Side-chain changes in a nanobody against a helix-turn-helix regulator

The surface this binder covers spans helices, strands and loops on a helix-turn-helix transcriptional regulator from Methylobacterium. Nonpolar leucine, isoleucine and valine side chains lie there among charged arginines and glutamates. The binder is a nanobody of 124 residues, which meets this surface with its loops CDR1, CDR2 and CDR3.

Target sequence: MDIELAARQLEALGNPTRLKVYRALAGAGREGLPVGELQRRVGIPASTLSHHLRRLIETGLAVQERQATTLLSRAVQPAMRSLVAFLAEGCGVD

Starting binder sequence: QVQLQESGGGLVQAGESLRLSCAASGGTLSNNFMGWFRQAPGKEREFVASITPLGVPYYAMDFVKGRFTISRDNSKNTLYLQMNSLKPEDTAVYYCAAAEGLIIIRRPGNVDYWGQGTQVTVSS

The two are predicted to dock like this:
Amino acid sequence: MDIELAARQLEALGNPTRLKVYRALAGAGREGLPVGELQRRVGIPASTLSHHLRRLIETGLAVQERQATTLLSRAVQPAMRSLVAFLAEGCGVD
Amino acid sequence: QVQLQESGGGLVQAGESLRLSCAASGGTLSNNFMGWFRQAPGKEREFVASITPLGVPYYAMDFVKGRFTISRDNSKNTLYLQMNSLKPEDTAVYYCAAAEGLIIIRRPGNVDYWGQGTQVTVSS
Repeated sequence: MDIELAARQLEALGNPTRLKVYRALAGAGREGLPVGELQRRVGIPASTLSHHLRRLIETGLAVQERQATTLLSRAVQPAMRSLVAFLAEGCGVD
Repeated sequence: QVQLQESGGGLVQAGESLRLSCAASGGTLSNNFMGWFRQAPGKEREFVASITPLGVPYYAMDFVKGRFTISRDNSKNTLYLQMNSLKPEDTAVYYCAAAEGLIIIRRPGNVDYWGQGTQVTVSS
């Protein structure tokens, strides 16, 4: 795993609201959530949610996919597992 | 308007490697999802790989896992596909793709800009 990507993922998770967004997606599993349902669960305005989703998606911790007329968001479980494994190895790997 | 041009295709023998390139012009794609699709004769265009603006890759099912690597160089506005251990079943026209917004590229309907395609032929 690239240390620069790991740092960007940690920065993305280091915001309380964005962490809540990530956890809501992770809890929803592989099906993900429609944007409206995610907004309802986290309790934030649509524009705020879009900003946080962009930060998660850009780093690969979440994805957003259009299926027909529905826009679904979900957590990328393998990316989270890779980040956790990288951190567990210690700081000697650059 | 953004235009995509693939290169690097050709005829190779099974087991060999090819590196495809996709140069973008008429705009910068550093903030876009990009990806590769392929279309074998008589088949529908199928997803191969996509990559986030920050370089996080997503690959189609296990049939390409470990053999293909997608990458991008935003300073050159270029997308790459490294294809190793090629098999005759990889024979297809390969298309570069880009999408506006934050929607991951996994299906043709997710794509806003297509390249012209480059032929890859793998003989046994």

Every structure and outcome here is a prediction, with no experimental measurement behind it. Numbering runs sequentially along each chain and follows no antibody scheme. Each mutant is made from the best design so far, called the reference, and is compared with it.

May I ask whether L102->P, in the binder's CDR3, is bad news for binding?

Result: Yes, it is predicted to be bad news. The leucine rests against R54 and I57 on a target helix, while the proline mutant cannot be placed reliably on the target. Proline has less reach and restricts the backbone, and either effect could spoil the fit. The starting design remains the reference.

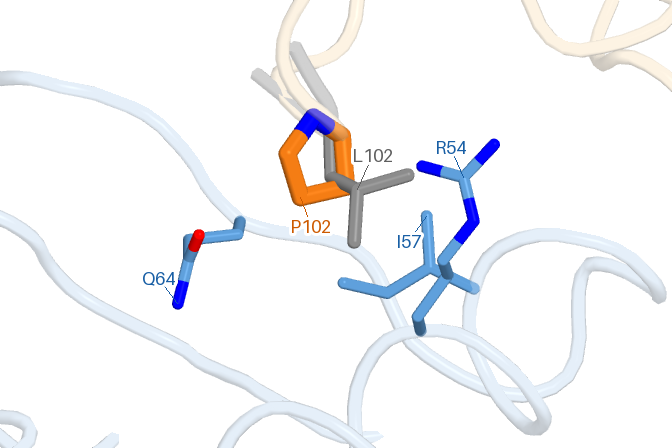
L102->P is shown with the old side chain in gray, the new one in orange, and target residues R54, I57 and Q64 in blue. Throughout, dashed lines are the polar contacts of just the one model drawn; the description keeps to bonds found in a majority of the models.

Can N31->D, in CDR1, be regarded as beneficial for engaging the target?

Result: No, it is computed to be of little consequence. The asparagine has no steady partner on the target, and the aspartate forms a salt bridge with target R54. The attraction may only just repay the cost of drawing both charges out of water. The reference keeps N31.

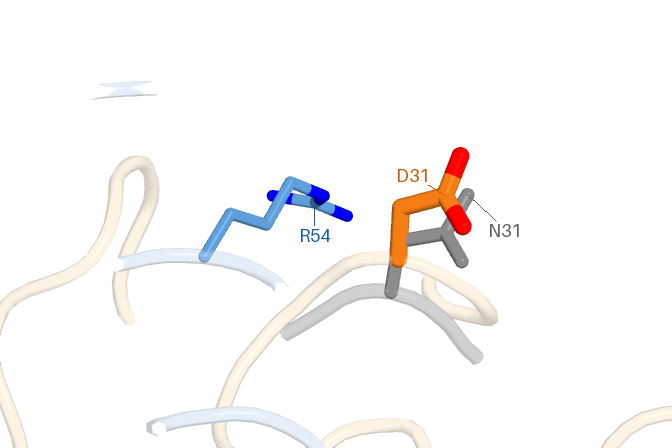
N31->D is shown beside target R54.

Is my colleague right that L54->V, in CDR2, binds more poorly than the reference?

Result: Yes, the prediction agrees with your colleague. Binder L54 lies against target R8, E58 and T59, and with valine no dependable arrangement of the complex emerges. Even charged side chains offer carbon surface for packing, which the shorter valine may fail to reach. The leucine stays.

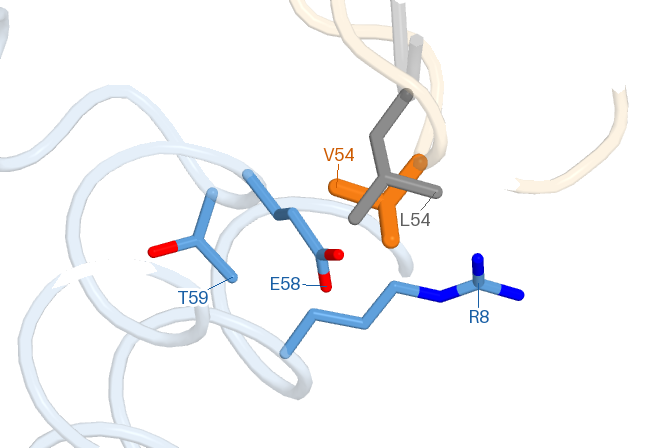
L54->V is shown with target R8, E58 and T59.

Does R106->L, in CDR3, enhance binding to the target?

Result: No, it reduces predicted binding and is set aside. Binder R106 leans on target E65 but also sits near the positive charge of target R74. Removing that repulsion sounds attractive, yet the leucine mutant has no clear placement on the target. Perhaps a greasy side chain is ill suited to such charged neighbours.

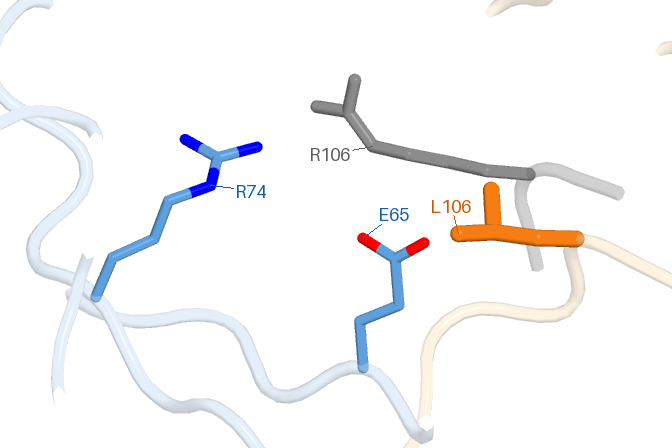
R106->L is shown with target E65 and R74.

Is L54->Y, in CDR2, bad news for binding?

Result: Yes, the modelled binding is worse. The leucine's contacts with target R8, E58 and T59 give way to an uncertain complex. Since both the smaller valine and the larger tyrosine lose ground, we may infer that this spot selects for leucine's size and shape. The reference is unchanged.

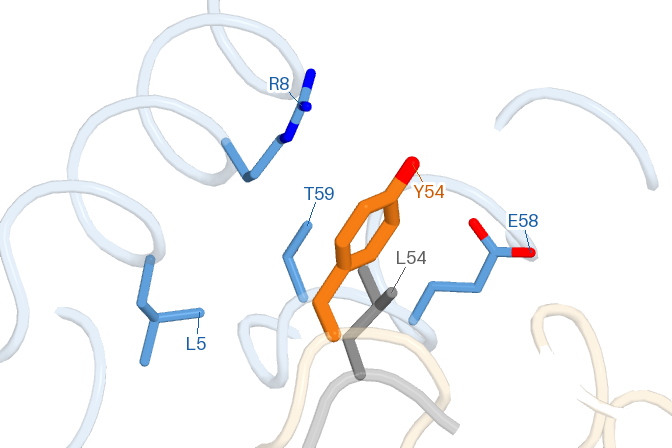
L54->Y is shown with target L5, R8, E58 and T59.

Can we count I103->R, in CDR3, as beneficial?

Result: No, it is predicted to be detrimental. The isoleucine makes a nonpolar contact with target L71, and the arginine mutant finds no convincing way to sit. A charged group is probably a poor partner for that leucine, particularly with the positive target R66 nearby. We keep the isoleucine.

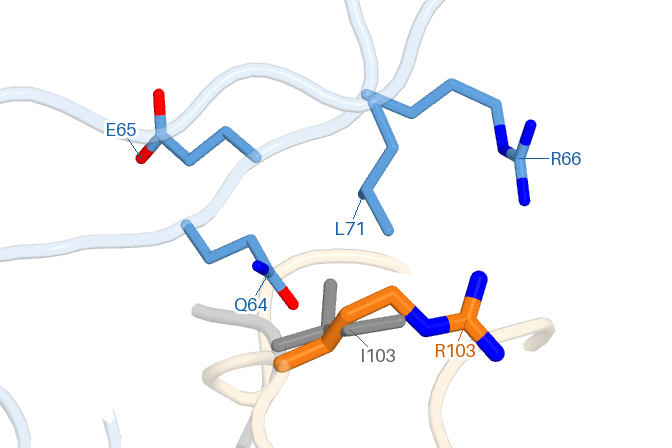
I103->R is shown with target Q64, E65, R66 and L71.

My colleague thinks that Y58->S, in CDR2, binds more poorly than the reference. What is your opinion?

Result: Your colleague has the prediction on their side. Binder Y58 covers target V63, whereas the serine mutant's position is unresolved. Serine retains a hydroxyl but gives up the ring, which likely supplies the packing surface. The change is dropped.

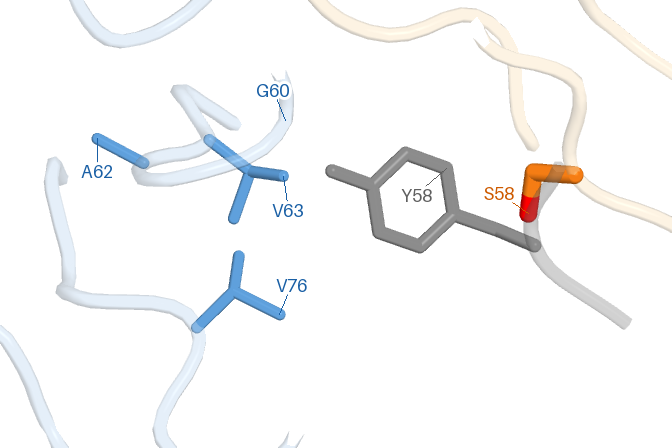
Y58->S is shown with target G60, A62, V63 and V76.

Does Y58->R, at the same binder position, enhance binding?

Result: No, computed binding is reduced. Arginine has the length that serine lacks, but it too yields no trustworthy complex. Together the two mutants suggest that target V63 is better served by a broad, uncharged ring than by a small polar or long charged side chain. The tyrosine stays.

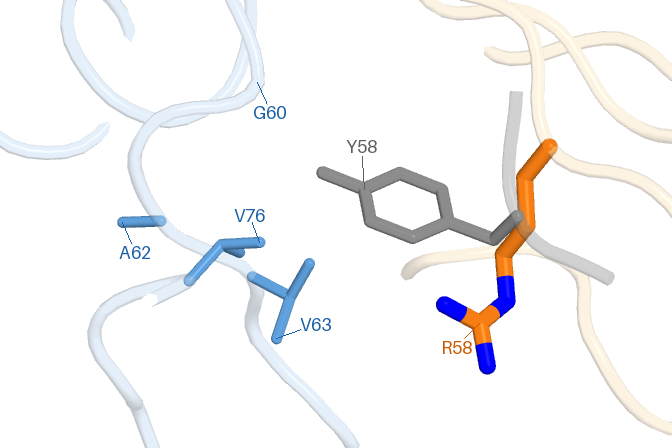
Y58->R is shown with target G60, A62, V63 and V76.

If you don't mind my asking, is F33->R, in CDR1, bad news for binding?

Result: Yes, weaker binding is expected. The phenylalanine touches target I57, and with arginine the binder's placement becomes doubtful. Bringing a charge up to this nonpolar helix residue plausibly costs hydration and returns little. The starting design is still the reference.

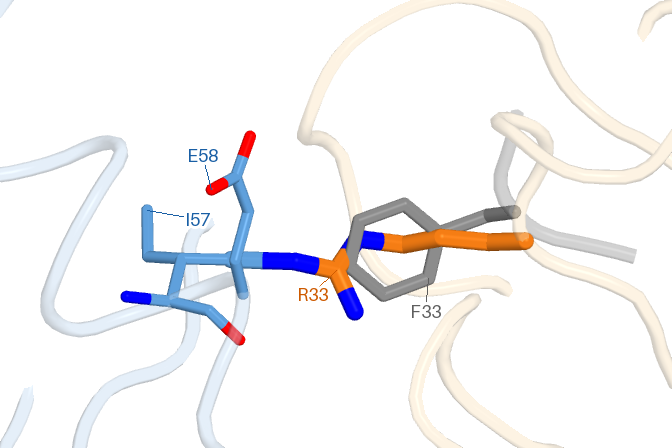
F33->R is shown with target I57 and E58.

Can R106->G, in CDR3, be regarded as beneficial?

Result: No, predicted binding is about the same, so the reference stands. Glycine makes no lasting target contact, giving up both the packing on target E65 and the charge near target R74. Elsewhere, contact with target T59 passes from binder L54 to binder V56. The arginine thus seems dispensable, so the leucine mutant probably suffers from what leucine brings to this site.

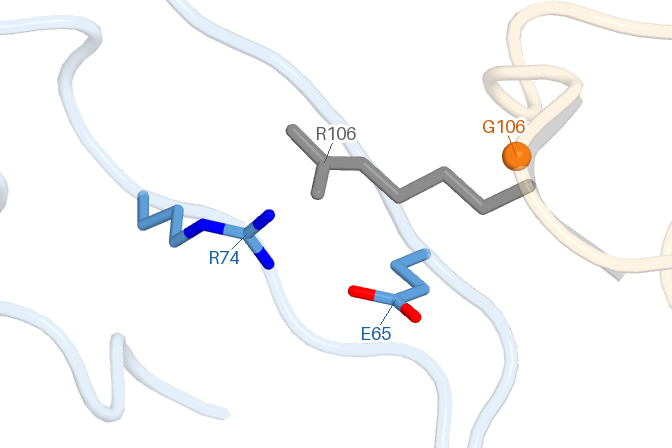
R106->G is shown with target E65 and R74.

Is it true, as my colleague suspects, that L102->V in CDR3 binds more poorly than the reference?

Result: Yes, that is the prediction. The leucine reaches target R54 and I57, while the valine mutant settles into no well-defined complex. Valine and proline are both nonpolar, so that property alone appears insufficient, and leucine's reach may be what matters. Binder L102 is retained.

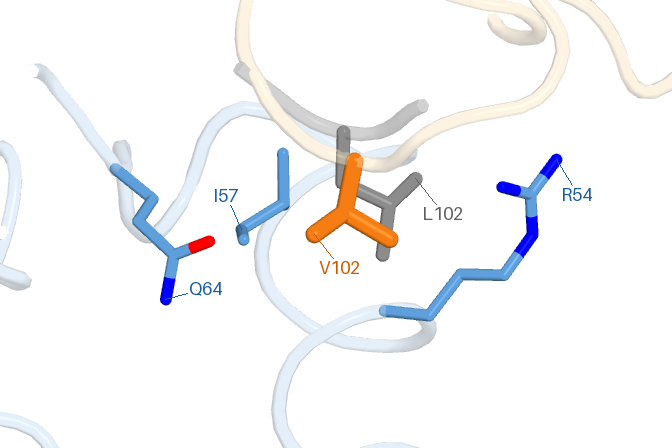
L102->V is shown with target R54, I57 and Q64.

Does F33->L, in CDR1, enhance binding to the target?

Result: Yes, it enhances predicted binding, and this mutant becomes the reference. The ring's contact with target I57 disappears, and the leucine has no steady contact of its own. The gains lie elsewhere: binder N31 makes a backbone hydrogen bond to target R54, binder T52 packs against target E58, and the backbones of binder L54 and target E58 form a hydrogen bond. A smaller residue that stays nonpolar, as arginine does not, may let the neighbouring loops seat better.

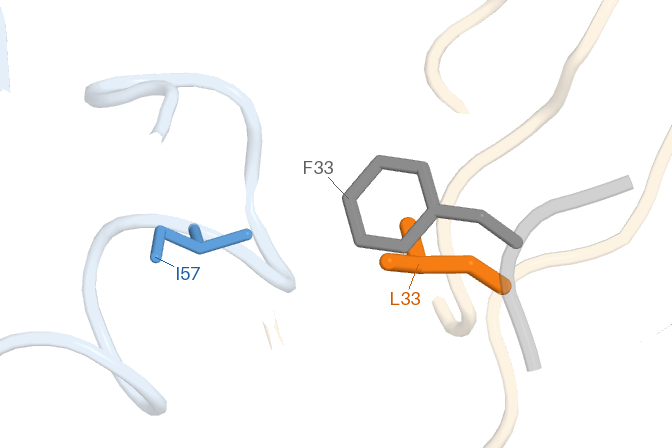
F33->L is shown beside target I57.

Might D112->M, in CDR3, be bad news for binding?

Result: No, the prediction is good news, and the change joins F33->L in the reference. Neither side chain holds a contact with the target. However, binder E100 gains a salt bridge with target R66, binder I103 packs against that same arginine, and binder V56 meets target T59. Binder P53 loses its packing on target E58, and the backbone hydrogen bonds from binder L54 to target E58 and from binder E100 to target R54 also go. The benefit looks indirect, perhaps through a shift of CDR3.

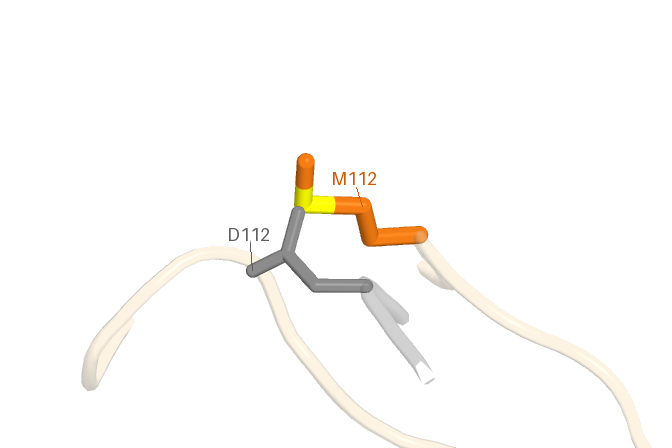
D112->M is shown with no target residue close enough to be drawn.

Is T52->N, in CDR2, beneficial for engagement of the target?

Result: No, it is computed to be detrimental and is not kept. The threonine packs against target E58 and hydrogen-bonds to its backbone, while asparagine only grazes target I57 through G60. Binder L54, V56 and L102 lose contacts with target E58, T59 and R54, respectively. New packing of binder L54 on target L5 and binder I104 on target V63, with a salt bridge from binder R106 to target E65, apparently cannot compensate. The threonine may anchor CDR2 at the end of the helix.

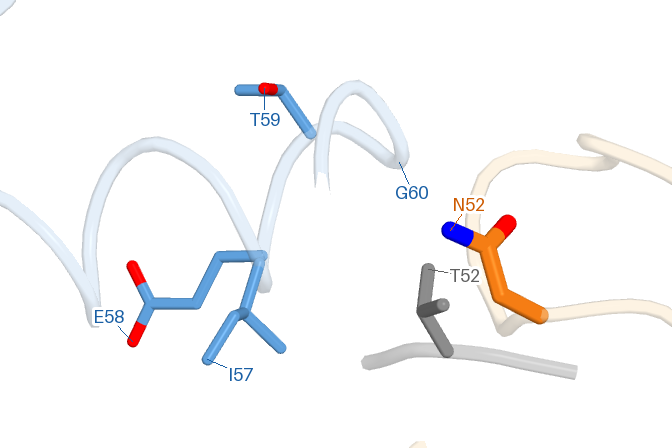
T52->N is shown with target I57, E58, T59 and G60.

Would you agree with my colleague that I105->T, in CDR3, binds more poorly than the reference?

Result: Yes, predicted binding is far poorer, and the isoleucine stays. Neither residue is in steady contact with the target. Binder I104 gains packing on target V63 and binder T52 loses packing on target E58, but these small shifts do not explain so large a loss. The isoleucine might help hold the loop in shape.

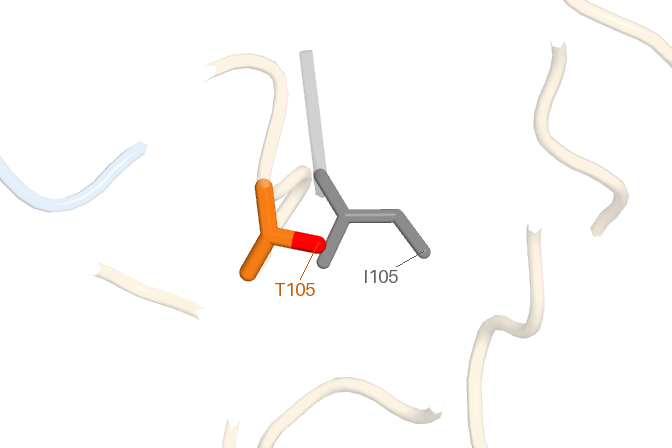
I105->T is shown with no target residue near enough to appear.

Does V56->E, in CDR2, enhance binding?

Result: No, it greatly reduces modelled binding. The valine nestles against target L5, T59 and G60, and the glutamate mutant gives no credible docking arrangement. This close-fitting, uncharged patch probably has little room for a longer side chain and little to offer a carboxylate. The reference keeps its valine.

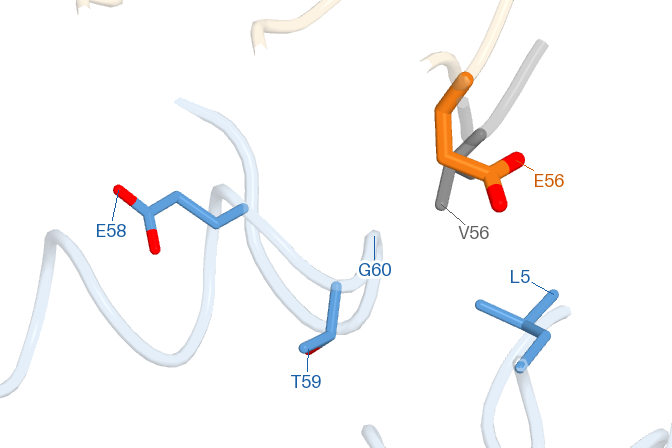
V56->E is shown with target L5, E58, T59 and G60.

May I ask whether I104->M, in CDR3, is bad news for binding?

Result: No, it is predicted to be good news, and the mutant becomes the reference. Methionine preserves the backbone-to-backbone hydrogen bond with target Q64 and the packing on target E65, and also reaches target V63. Its longer, flexible chain may lie more comfortably along the strand. Touching V63 is no guarantee by itself, since T52->N and I105->T bring that contact too.

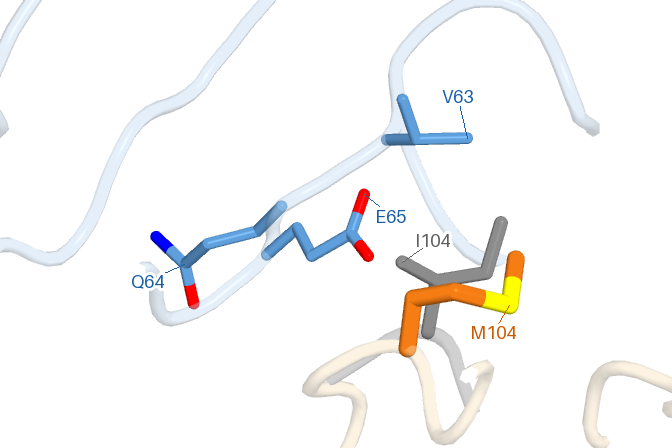
I104->M is shown with target V63, Q64 and E65.

Can V56->T, in CDR2, be regarded as beneficial?

Result: No, it is predicted to be highly detrimental, and the reference stands. Threonine keeps the contact with target G60 and hydrogen-bonds to the backbone of target T59, but loses valine's packing on target L5 and T59. Binder N31 also stops packing against target R54. Threonine is nearly valine's shape, so this result and the glutamate one together point to polarity as the likely problem.

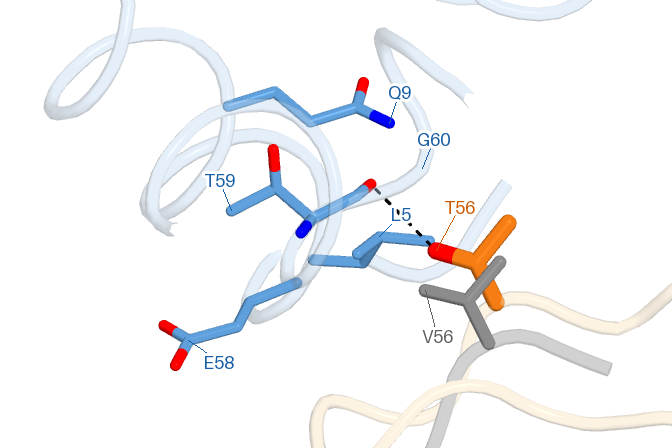
V56->T is shown with target L5, Q9, E58, T59 and G60.

The best design overall carries F33->L, I104->M and D112->M. It is predicted to bind far better than the starting design, although confidence in its modelled interface is only moderate.

Final binder sequence: QVQLQESGGGLVQAGESLRLSCAASGGTLSNNLMGWFRQAPGKEREFVASITPLGVPYYAMDFVKGRFTISRDNSKNTLYLQMNSLKPEDTAVYYCAAAEGLIMIRRPGNVMYWGQGTQVTVSS

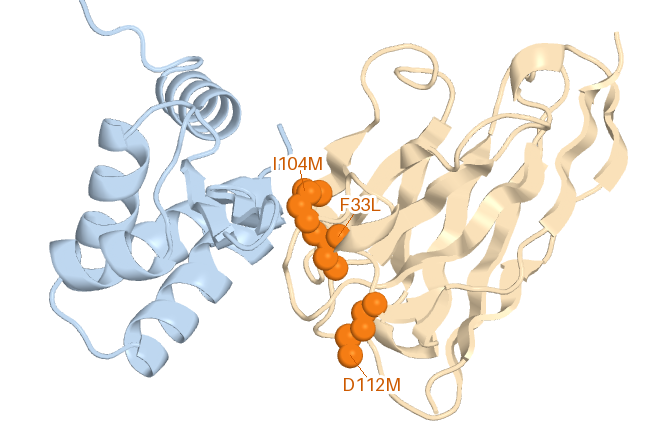
The whole final complex is shown with the target in pale blue, the binder in pale orange, and the side chains that differ from the start as orange spheres.

What, then, does this target want from a binder? Along the target's strands, the predictions favor backbone hydrogen bonding flanked by nonpolar side chains. Binder M104 pairs with the backbone of target Q64 and covers target V63 and E65, binder I103 lies against target R66 and L71, and binder R107 hydrogen-bonds to the backbone of target R66.

On the helical side, they favor leucine at binder position 102 against target R54 and I57, threonine at 52 and leucine at 54 against target E58, and a small nonpolar valine at 56 against target L5, T59 and G60. Binder N31 adds hydrogen bonding to target R54. Binder positions without steady target contacts in the final design matter as well, with leucine preferred at 33, tyrosine at 58, isoleucine at 105 and methionine at 112.

The predictions argue against arginine at binder positions 33, 58 and 103, polar replacements at 56 and 105, shorter side chains at 58 and 102, a smaller or larger one at 54, asparagine at 52 and leucine at 106. They also give no reason to trust a new salt bridge or hydrogen bond on its own, especially when it comes at the expense of nonpolar packing.